# Shaping a nanobody against an archaeal sigma-70 region 4 domain

The target is an RNA polymerase sigma factor 70 region 4 type 2 domain-containing protein from Candidatus Woesearchaeota.

Target sequence: MGKKRKNSTNQRSELLRFLQKTYQITQEDLLILQKEKEKEKIEHQSHYIPVSIFAQSPLSSLEAITCFLRDIKNLKFADMEKILGRDQRVLSTTYRNAKKKHPSSIKTSKTRYYFPCHLISNKKLSVLENIVFYLKKEYKLSNSKIALELNKDPRTVWTVLNRIKQKENKK

Starting nanobody: QVQLVESGGGLVQAGDSLRLSCAASGRTSLILSMGWFRQAPGKERERVASIKIYNGITDYADSVKGRFTISRDNAKRTLYLQMNTLKPEDTAVYYCAAKVWIEGDYWGQGTQVTVSS

This is the structural model for those sequences.
Amino acid sequence: MGKKRKNSTNQRSELLRFLQKTYQITQEDLLILQKEKEKEKIEHQSHYIPVSIFAQSPLSSLEAITCFLRDIKNLKFADMEKILGRDQRVLSTTYRNAKKKHPSSIKTSKTRYYFPCHLISNKKLSVLENIVFYLKKEYKLSNSKIALELNKDPRTVWTVLNRIKQKENKK
Amino acid sequence: QVQLVESGGGLVQAGDSLRLSCAASGRTSLILSMGWFRQAPGKERERVASIKIYNGITDYADSVKGRFTISRDNAKRTLYLQMNTLKPEDTAVYYCAAKVWIEGDYWGQGTQVTVSS
Repeated sequence: MGKKRKNSTNQRSELLRFLQKTYQITQEDLLILQKEKEKEKIEHQSHYIPVSIFAQSPLSSLEAITCFLRDIKNLKFADMEKILGRDQRVLSTTYRNAKKKHPSSIKTSKTRYYFPCHLISNKKLSVLENIVFYLKKEYKLSNSKIALELNKDPRTVWTVLNRIKQKENKK
Repeated sequence: QVQLVESGGGLVQAGDSLRLSCAASGRTSLILSMGWFRQAPGKERERVASIKIYNGITDYADSVKGRFTISRDNAKRTLYLQMNTLKPEDTAVYYCAAKVWIEGDYWGQGTQVTVSS
């Protein structure tokens, strides 16, 4: 028998009631903690990019990052140079080329997966290699799931991961 | 290259509090997470607490939940571990560790924490 288990409408509500009853933690106390956690998450995520932007053909991974930081986060190219470790004129050219390919604003959709874009300052790995490796190691996603999230052929993901392994072995 | 230097260890009584510090220096921009590990004599090194640098998510070993709090000061590049309600079983050498993107793990030299009955 296959059953689709639908969690109760609010297991967090049940946990909340338990905490309130057992430990006398007020609902206000829990709300304050939730707000502080959310604020901390937002502040730290100023450089985190939703992985969904990388699935937008025809943009390259660097083009998607550049458009997101420019159009959505309103960063100057000089700021992006410090974060990404790439010359601001190269980033400006990247942005222009991206806008020719995709004139509208880059779309963001909700996702569980975020990428800290400053990691591409490590130039031992290509931009795509940094993204794929991060999803593999930090989110522990399968190759097929990574391919799905990035709108890439699974063979490409496999090839990228093998190149990374070879680079690790050579230092 | 990342260097980690712990401080704040010592001898305390059960029930006391202690605050460990870990100063990070060198090429710290690619640190993904930092954490505190401990190793008691004759035991394997175990994770005590960790924090992800860019989203602030923390994780704790069950044995220290509610007693220990990990935090960091980005401006000073310093990681802290506040240890409250210390027990003799918390006695160990405490190590600061950093997981650096691509480069792997870096460790400090350790600081001794001894909790007497």

Numbering is sequential along each chain, without an antibody scheme. All structures and outcomes are model predictions, and experiments might disagree.

The site is a largely hydrophobic patch. The nanobody's W101 (CDR3) lies against target L119, F133 and Y134 and hydrogen-bonds to N130, while its I102 meets target L125 and F133. Nanobody L30 and L32 (CDR1) rest on target L119, Y54 (CDR2) meets target Y48 and H118, and K99 (CDR3) forms a salt bridge with target E138.

Mutations are always in the nanobody. The best design so far is called the working design.

## The loops around target L119 and F133

How is predicted binding affected by I53L, K99G and I102R? Negatively, and the model cannot place the variant reliably. Position 53 had no stable contact, but glycine gives up the salt bridge to target E138, and arginine brings charge to hydrophobic L125 and F133. Either could be responsible.

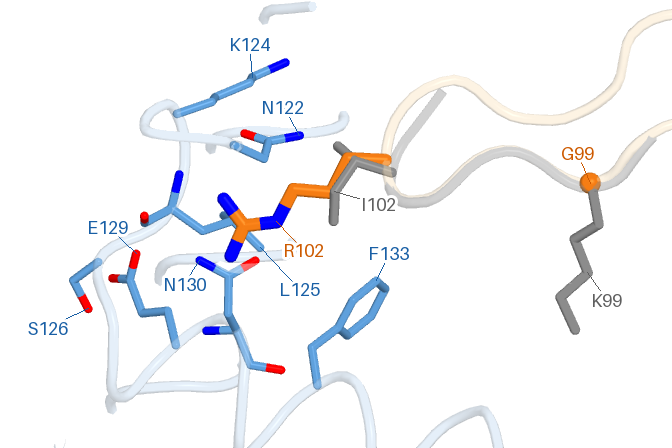
I102R and K99G overlaid on the earlier pose near target L125 and F133, with old side chains gray, new ones orange and target residues blue. Only one of the repeated predictions is pictured each time, with dashes for its possible hydrogen bonds; the description keeps to bonds found in a majority of the models.

Is binding predicted to be better after L30S, L32D, I53W and W101I? No, worse, with an uncertain binding mode. Both leucines on target L119 turn polar, and isoleucine has neither tryptophan's broad ring nor its hydrogen bond to N130. Too much changes to blame one position.

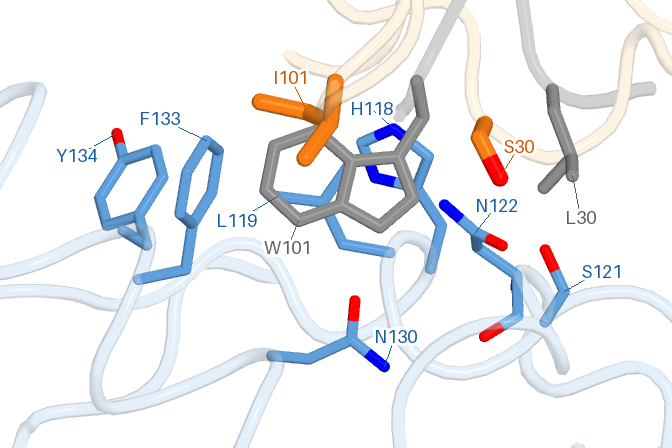
W101I and L30S beside target L119, N130, F133 and Y134.

Do L32N, N55D and T58E improve or worsen predicted binding? They worsen it, and no dependable pose emerges. Positions 55 and 58 had little or no contact, so losing leucine against target L119 is a plausible cause, though the added negative charge may also matter.

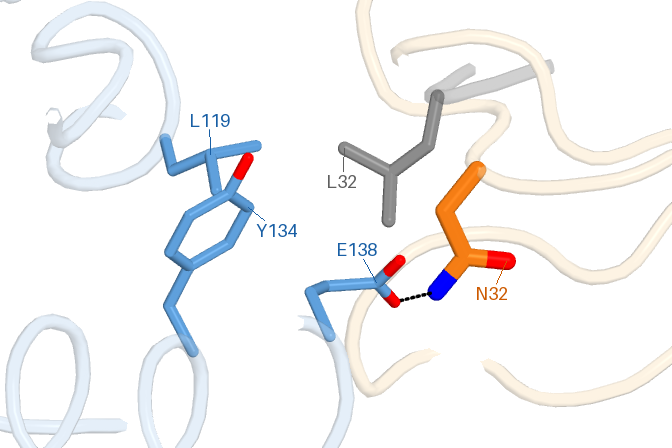
L32N near target L119, Y134 and E138.

Is the I57D, I102Y variant expected to bind less well than the working design? No, better, and it becomes the working design. Tyrosine keeps isoleucine's contacts with target L125 and F133 and extends to N122, K124 and E168, while W101 also reaches N122. Since D57 makes no lasting contact, the larger ring is the likelier source of the gain.

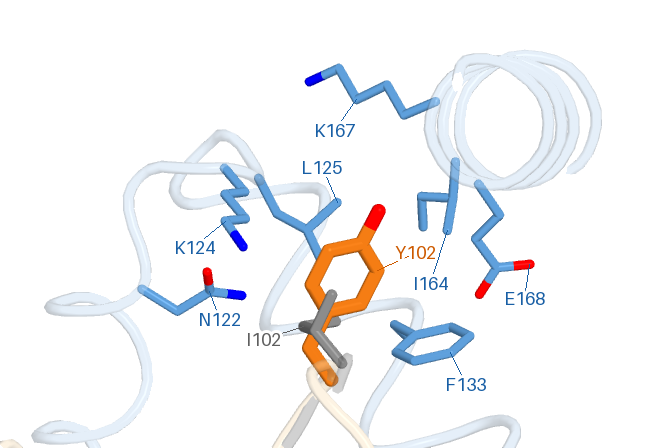
I102Y among target N122, K124, L125, F133 and E168.

What do W101Y and Y102D do to predicted binding? They weaken it greatly, leaving the placement unclear. The smaller ring at 101 may not both cover the patch and reach target N130. Aspartate removes the ring at 102 and puts negative charge near target E168.

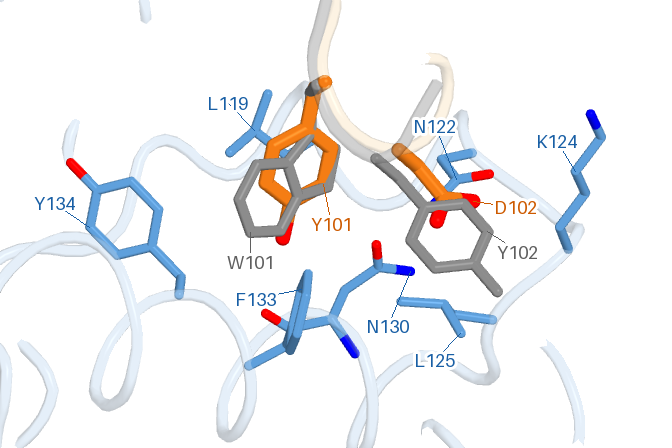
W101Y and Y102D overlaid on the earlier pose near target L119, L125, N130 and F133.

Is modelled binding better after L32Y and Y102D? No, far worse, again without a reliable pose. Keeping W101 is not enough, which casts suspicion on the aspartate, although tyrosine at 32 could also fit poorly against target L119.

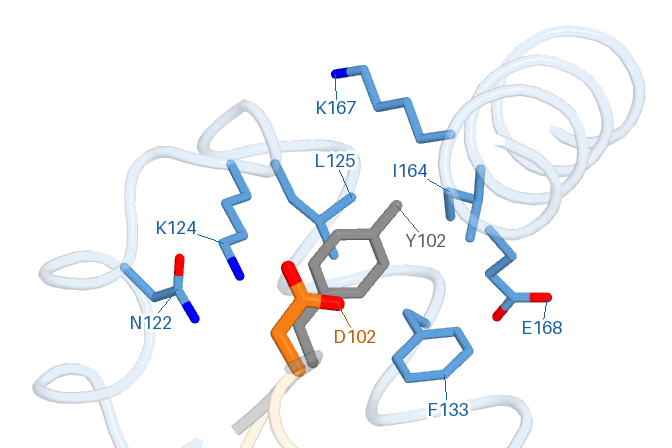
Y102D beside target L125, F133 and E168.

## CDR1, CDR2 and the tip of CDR3

Do T28S, L30V and Y54V help or hurt predicted binding? They help, and all three are carried forward. The nanobody shifts: V30 adds target S121 to leucine's contacts with L119 and N122, S28 grazes that same loop, and position 54 lets go of target Y48. Y102 leaves N122 but hydrogen-bonds to the backbone of target I164, and E103 meets target K124. The gain may come from this reseating as a whole.

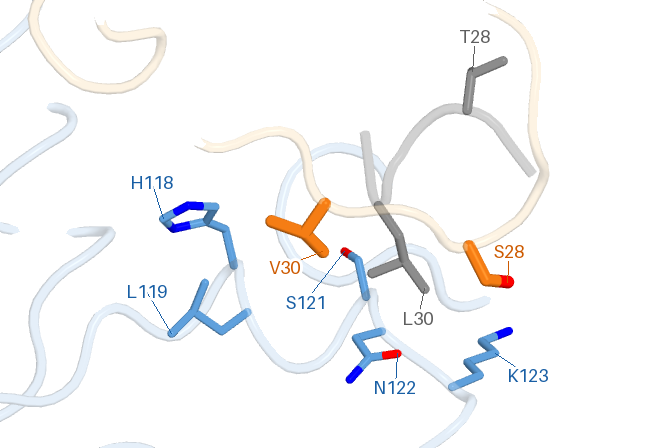
L30V and T28S beside target L119, S121, N122 and K123.

Is the W101Y, Y102N variant predicted to bind less well than the working design? Yes, much less well, and its position is unresolved. Asparagine is neutral, so charge repulsion cannot explain this result. Shrinking both side chains on target F133 probably sacrifices too much buried surface.

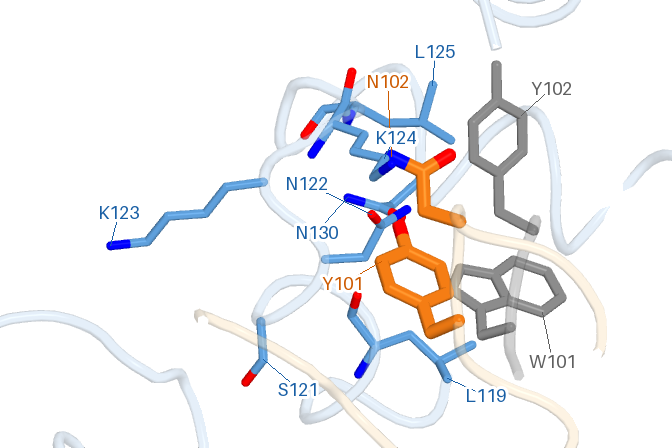
W101Y and Y102N overlaid on the earlier pose near target L119, L125 and N130.

How does predicted binding respond to S28T, V54Y, D57I and Y102I? It falls sharply, with no trustworthy pose. These reversions leave only V30 changed from the start, so valine alone does not sustain the gains. Isoleucine at 102 probably cannot span from target F133 to I164 and E168 as tyrosine does.

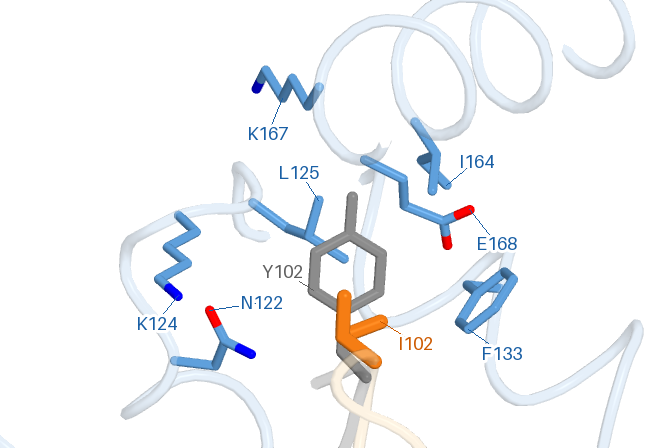
Y102I near target L125, F133, I164 and E168.

Is binding expected to be better after N55Q and Y102N? No, far worse, and the model settles on no clear arrangement. Position 55 had no regular target partner, which points to the lost ring at 102. A small amide is a poor cover for target L125 and F133.

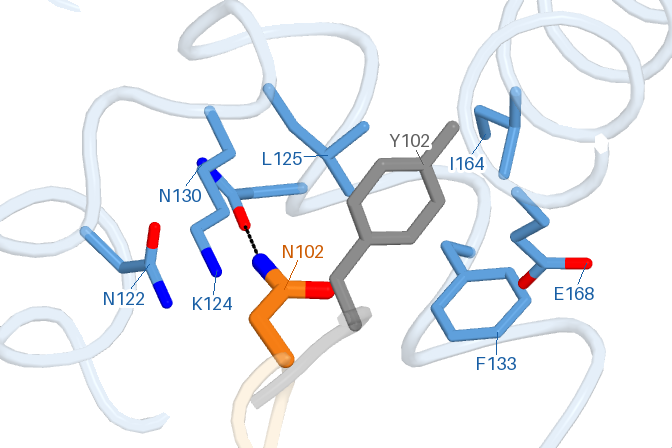
Y102N beside target L125, F133, I164 and E168.

Do V54Y, N55V, G56N and Y102F improve or worsen modelled binding? They improve it, giving a new working design. Positions 54 to 56, previously free, now engage the target. Y54 lies against Q45 and H118 and forms a backbone-to-backbone hydrogen bond with E43, V55 rests on E38, K41 and I42, and N56 meets E43. Nanobody K52 and D57 form salt bridges with target E38 and K41, respectively.

F102 lacks tyrosine's hydrogen bonds but keeps target K124, L125, F133 and E168 and adds K167, while V30 leaves L119. The new CDR2 surface may explain the gain, but no mutation is tested alone.

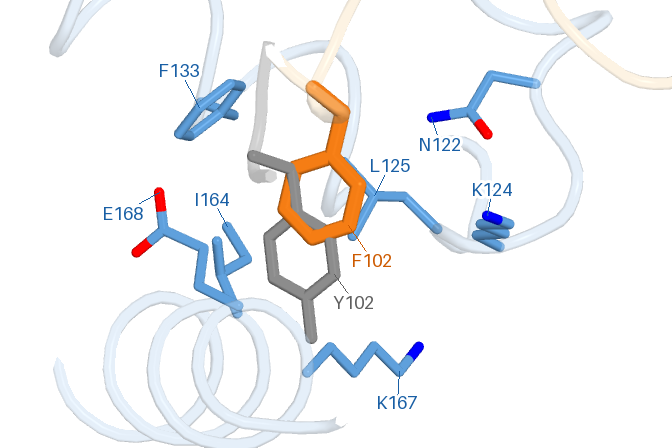
Y102F among target K124, L125, F133, K167 and E168.

## Contacts across the loops

Is the V30T, L32V, D57E variant predicted to bind less well than the working design? Yes, by a wide margin. T30 only skims target S121 and N122, and position 32 stays marginal at L119. Glutamate keeps the charge at 57 yet loses target K41. As the pose shifts, K52 and V55 lose target E38 and Y54 loses Q45, suggesting that even conservative swaps can disturb this fit.

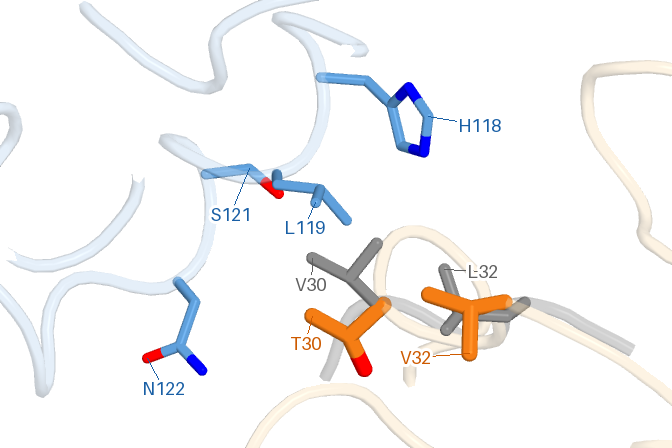
V30T and L32V beside target L119, S121 and N122.

How is computed binding affected by V55Q, D57I and F102I? Very negatively. Q55 and I57 touch only target I42, and I102 reaches only L125 and F133. The nanobody moves, both CDR2 salt bridges disappear, Y54 loses target Q45 and E103 loses K124. Weakening CDR2 and CDR3 together likely explains the size of the drop.

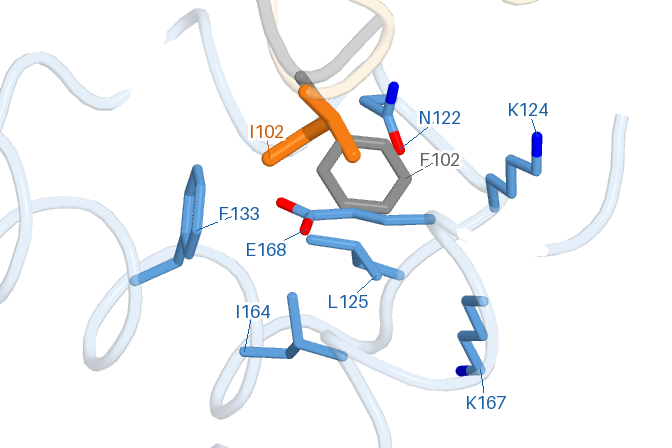
F102I near target K124, L125, F133 and E168.

Is predicted binding better after S28D, Y54W and F102L? No, far worse, and the docking is uncertain. Leucine is hydrophobic but lacks the flat ring that reached target K167 and E168. Tryptophan may also crowd target Q45 and H118, and aspartate adds charge near S121.

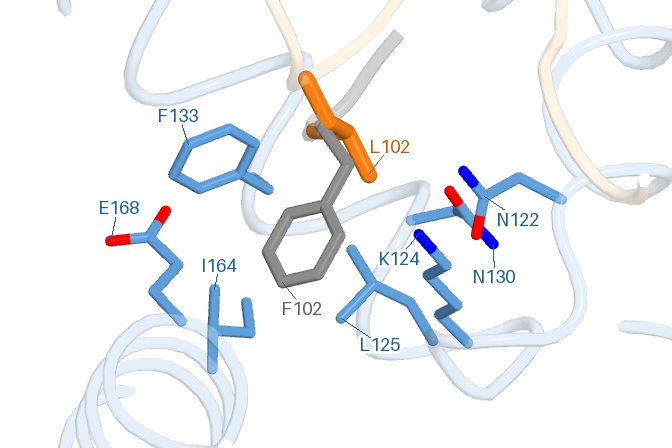
F102L beside target L125, F133 and E168.

Do V30K and V55I strengthen or weaken predicted binding? They weaken it greatly, and no convincing pose is found. Lysine replaces a compact contact at target S121 and N122 with a long, charged chain near K123 and K124. Isoleucine may be too large against target E38, K41 and I42. The two effects cannot be separated.

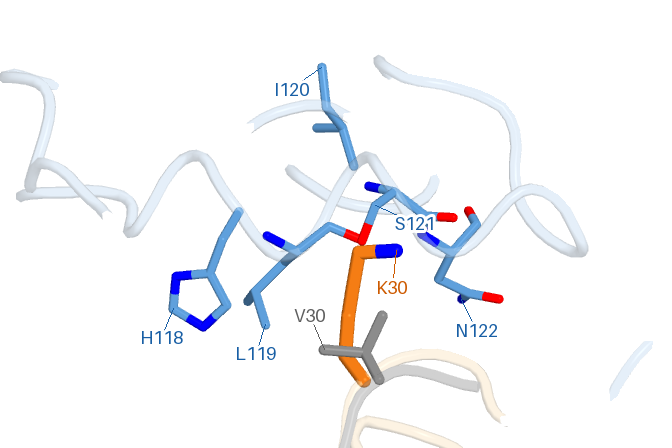
V30K overlaid on the earlier pose near target L119, S121 and N122.

Is the D57I, W101I, F102I, E103D variant expected to bind less well than the working design? Yes, far less well, with its placement in doubt. It removes both rings on target F133 and the charge paired with K41, and shortens the side chain paired with K124. These losses probably add up.

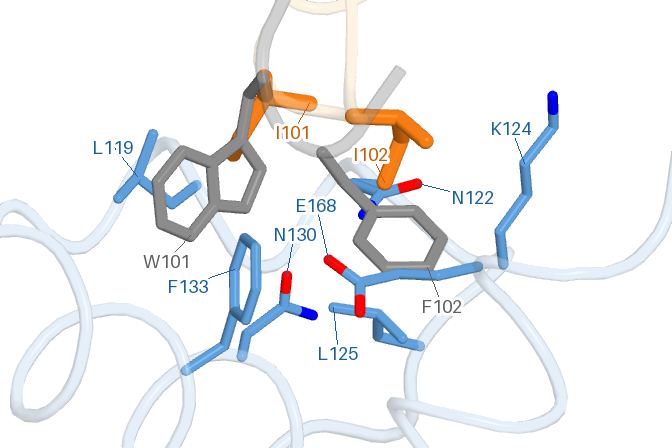
W101I and F102I overlaid on the earlier pose near target L119, L125, N130 and F133.

## What the target wants

The best design overall carries T28S, L30V, N55V, G56N, I57D and I102F. It is predicted to bind far better than the start, with moderate confidence in its interface.

Final nanobody: QVQLVESGGGLVQAGDSLRLSCAASGRSSVILSMGWFRQAPGKERERVASIKIYVNDTDYADSVKGRFTISRDNAKRTLYLQMNTLKPEDTAVYYCAAKVWFEGDYWGQGTQVTVSS

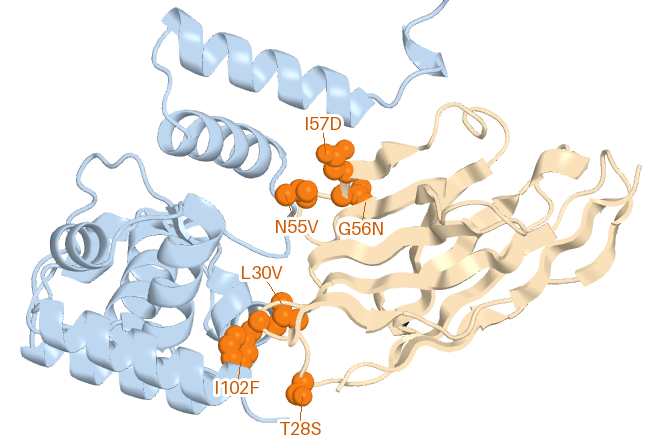
The final complex, with the target pale blue, the nanobody pale orange and side chains that differ from the start as orange spheres.

The predictions favor an aromatic pair in CDR3: W101 over target L119, F133 and Y134 with a hydrogen bond to N130, and phenylalanine or tyrosine at 102 against L125 and F133, reaching toward E168.

Around that core, they favor compact valines at nanobody positions 30 (on target S121 and N122) and 55 (on E38, K41 and I42), with Y54 and N56 along target E43. Complementary charges complete the fit: nanobody K52 with target E38, D57 with K41, and E103 with K124.

The predictions argue against replacing W101, putting a non-aromatic residue at 102, placing polar or charged groups at 30, or lengthening V55 or D57. Every variant changes several positions, so these preferences are inferred from combinations.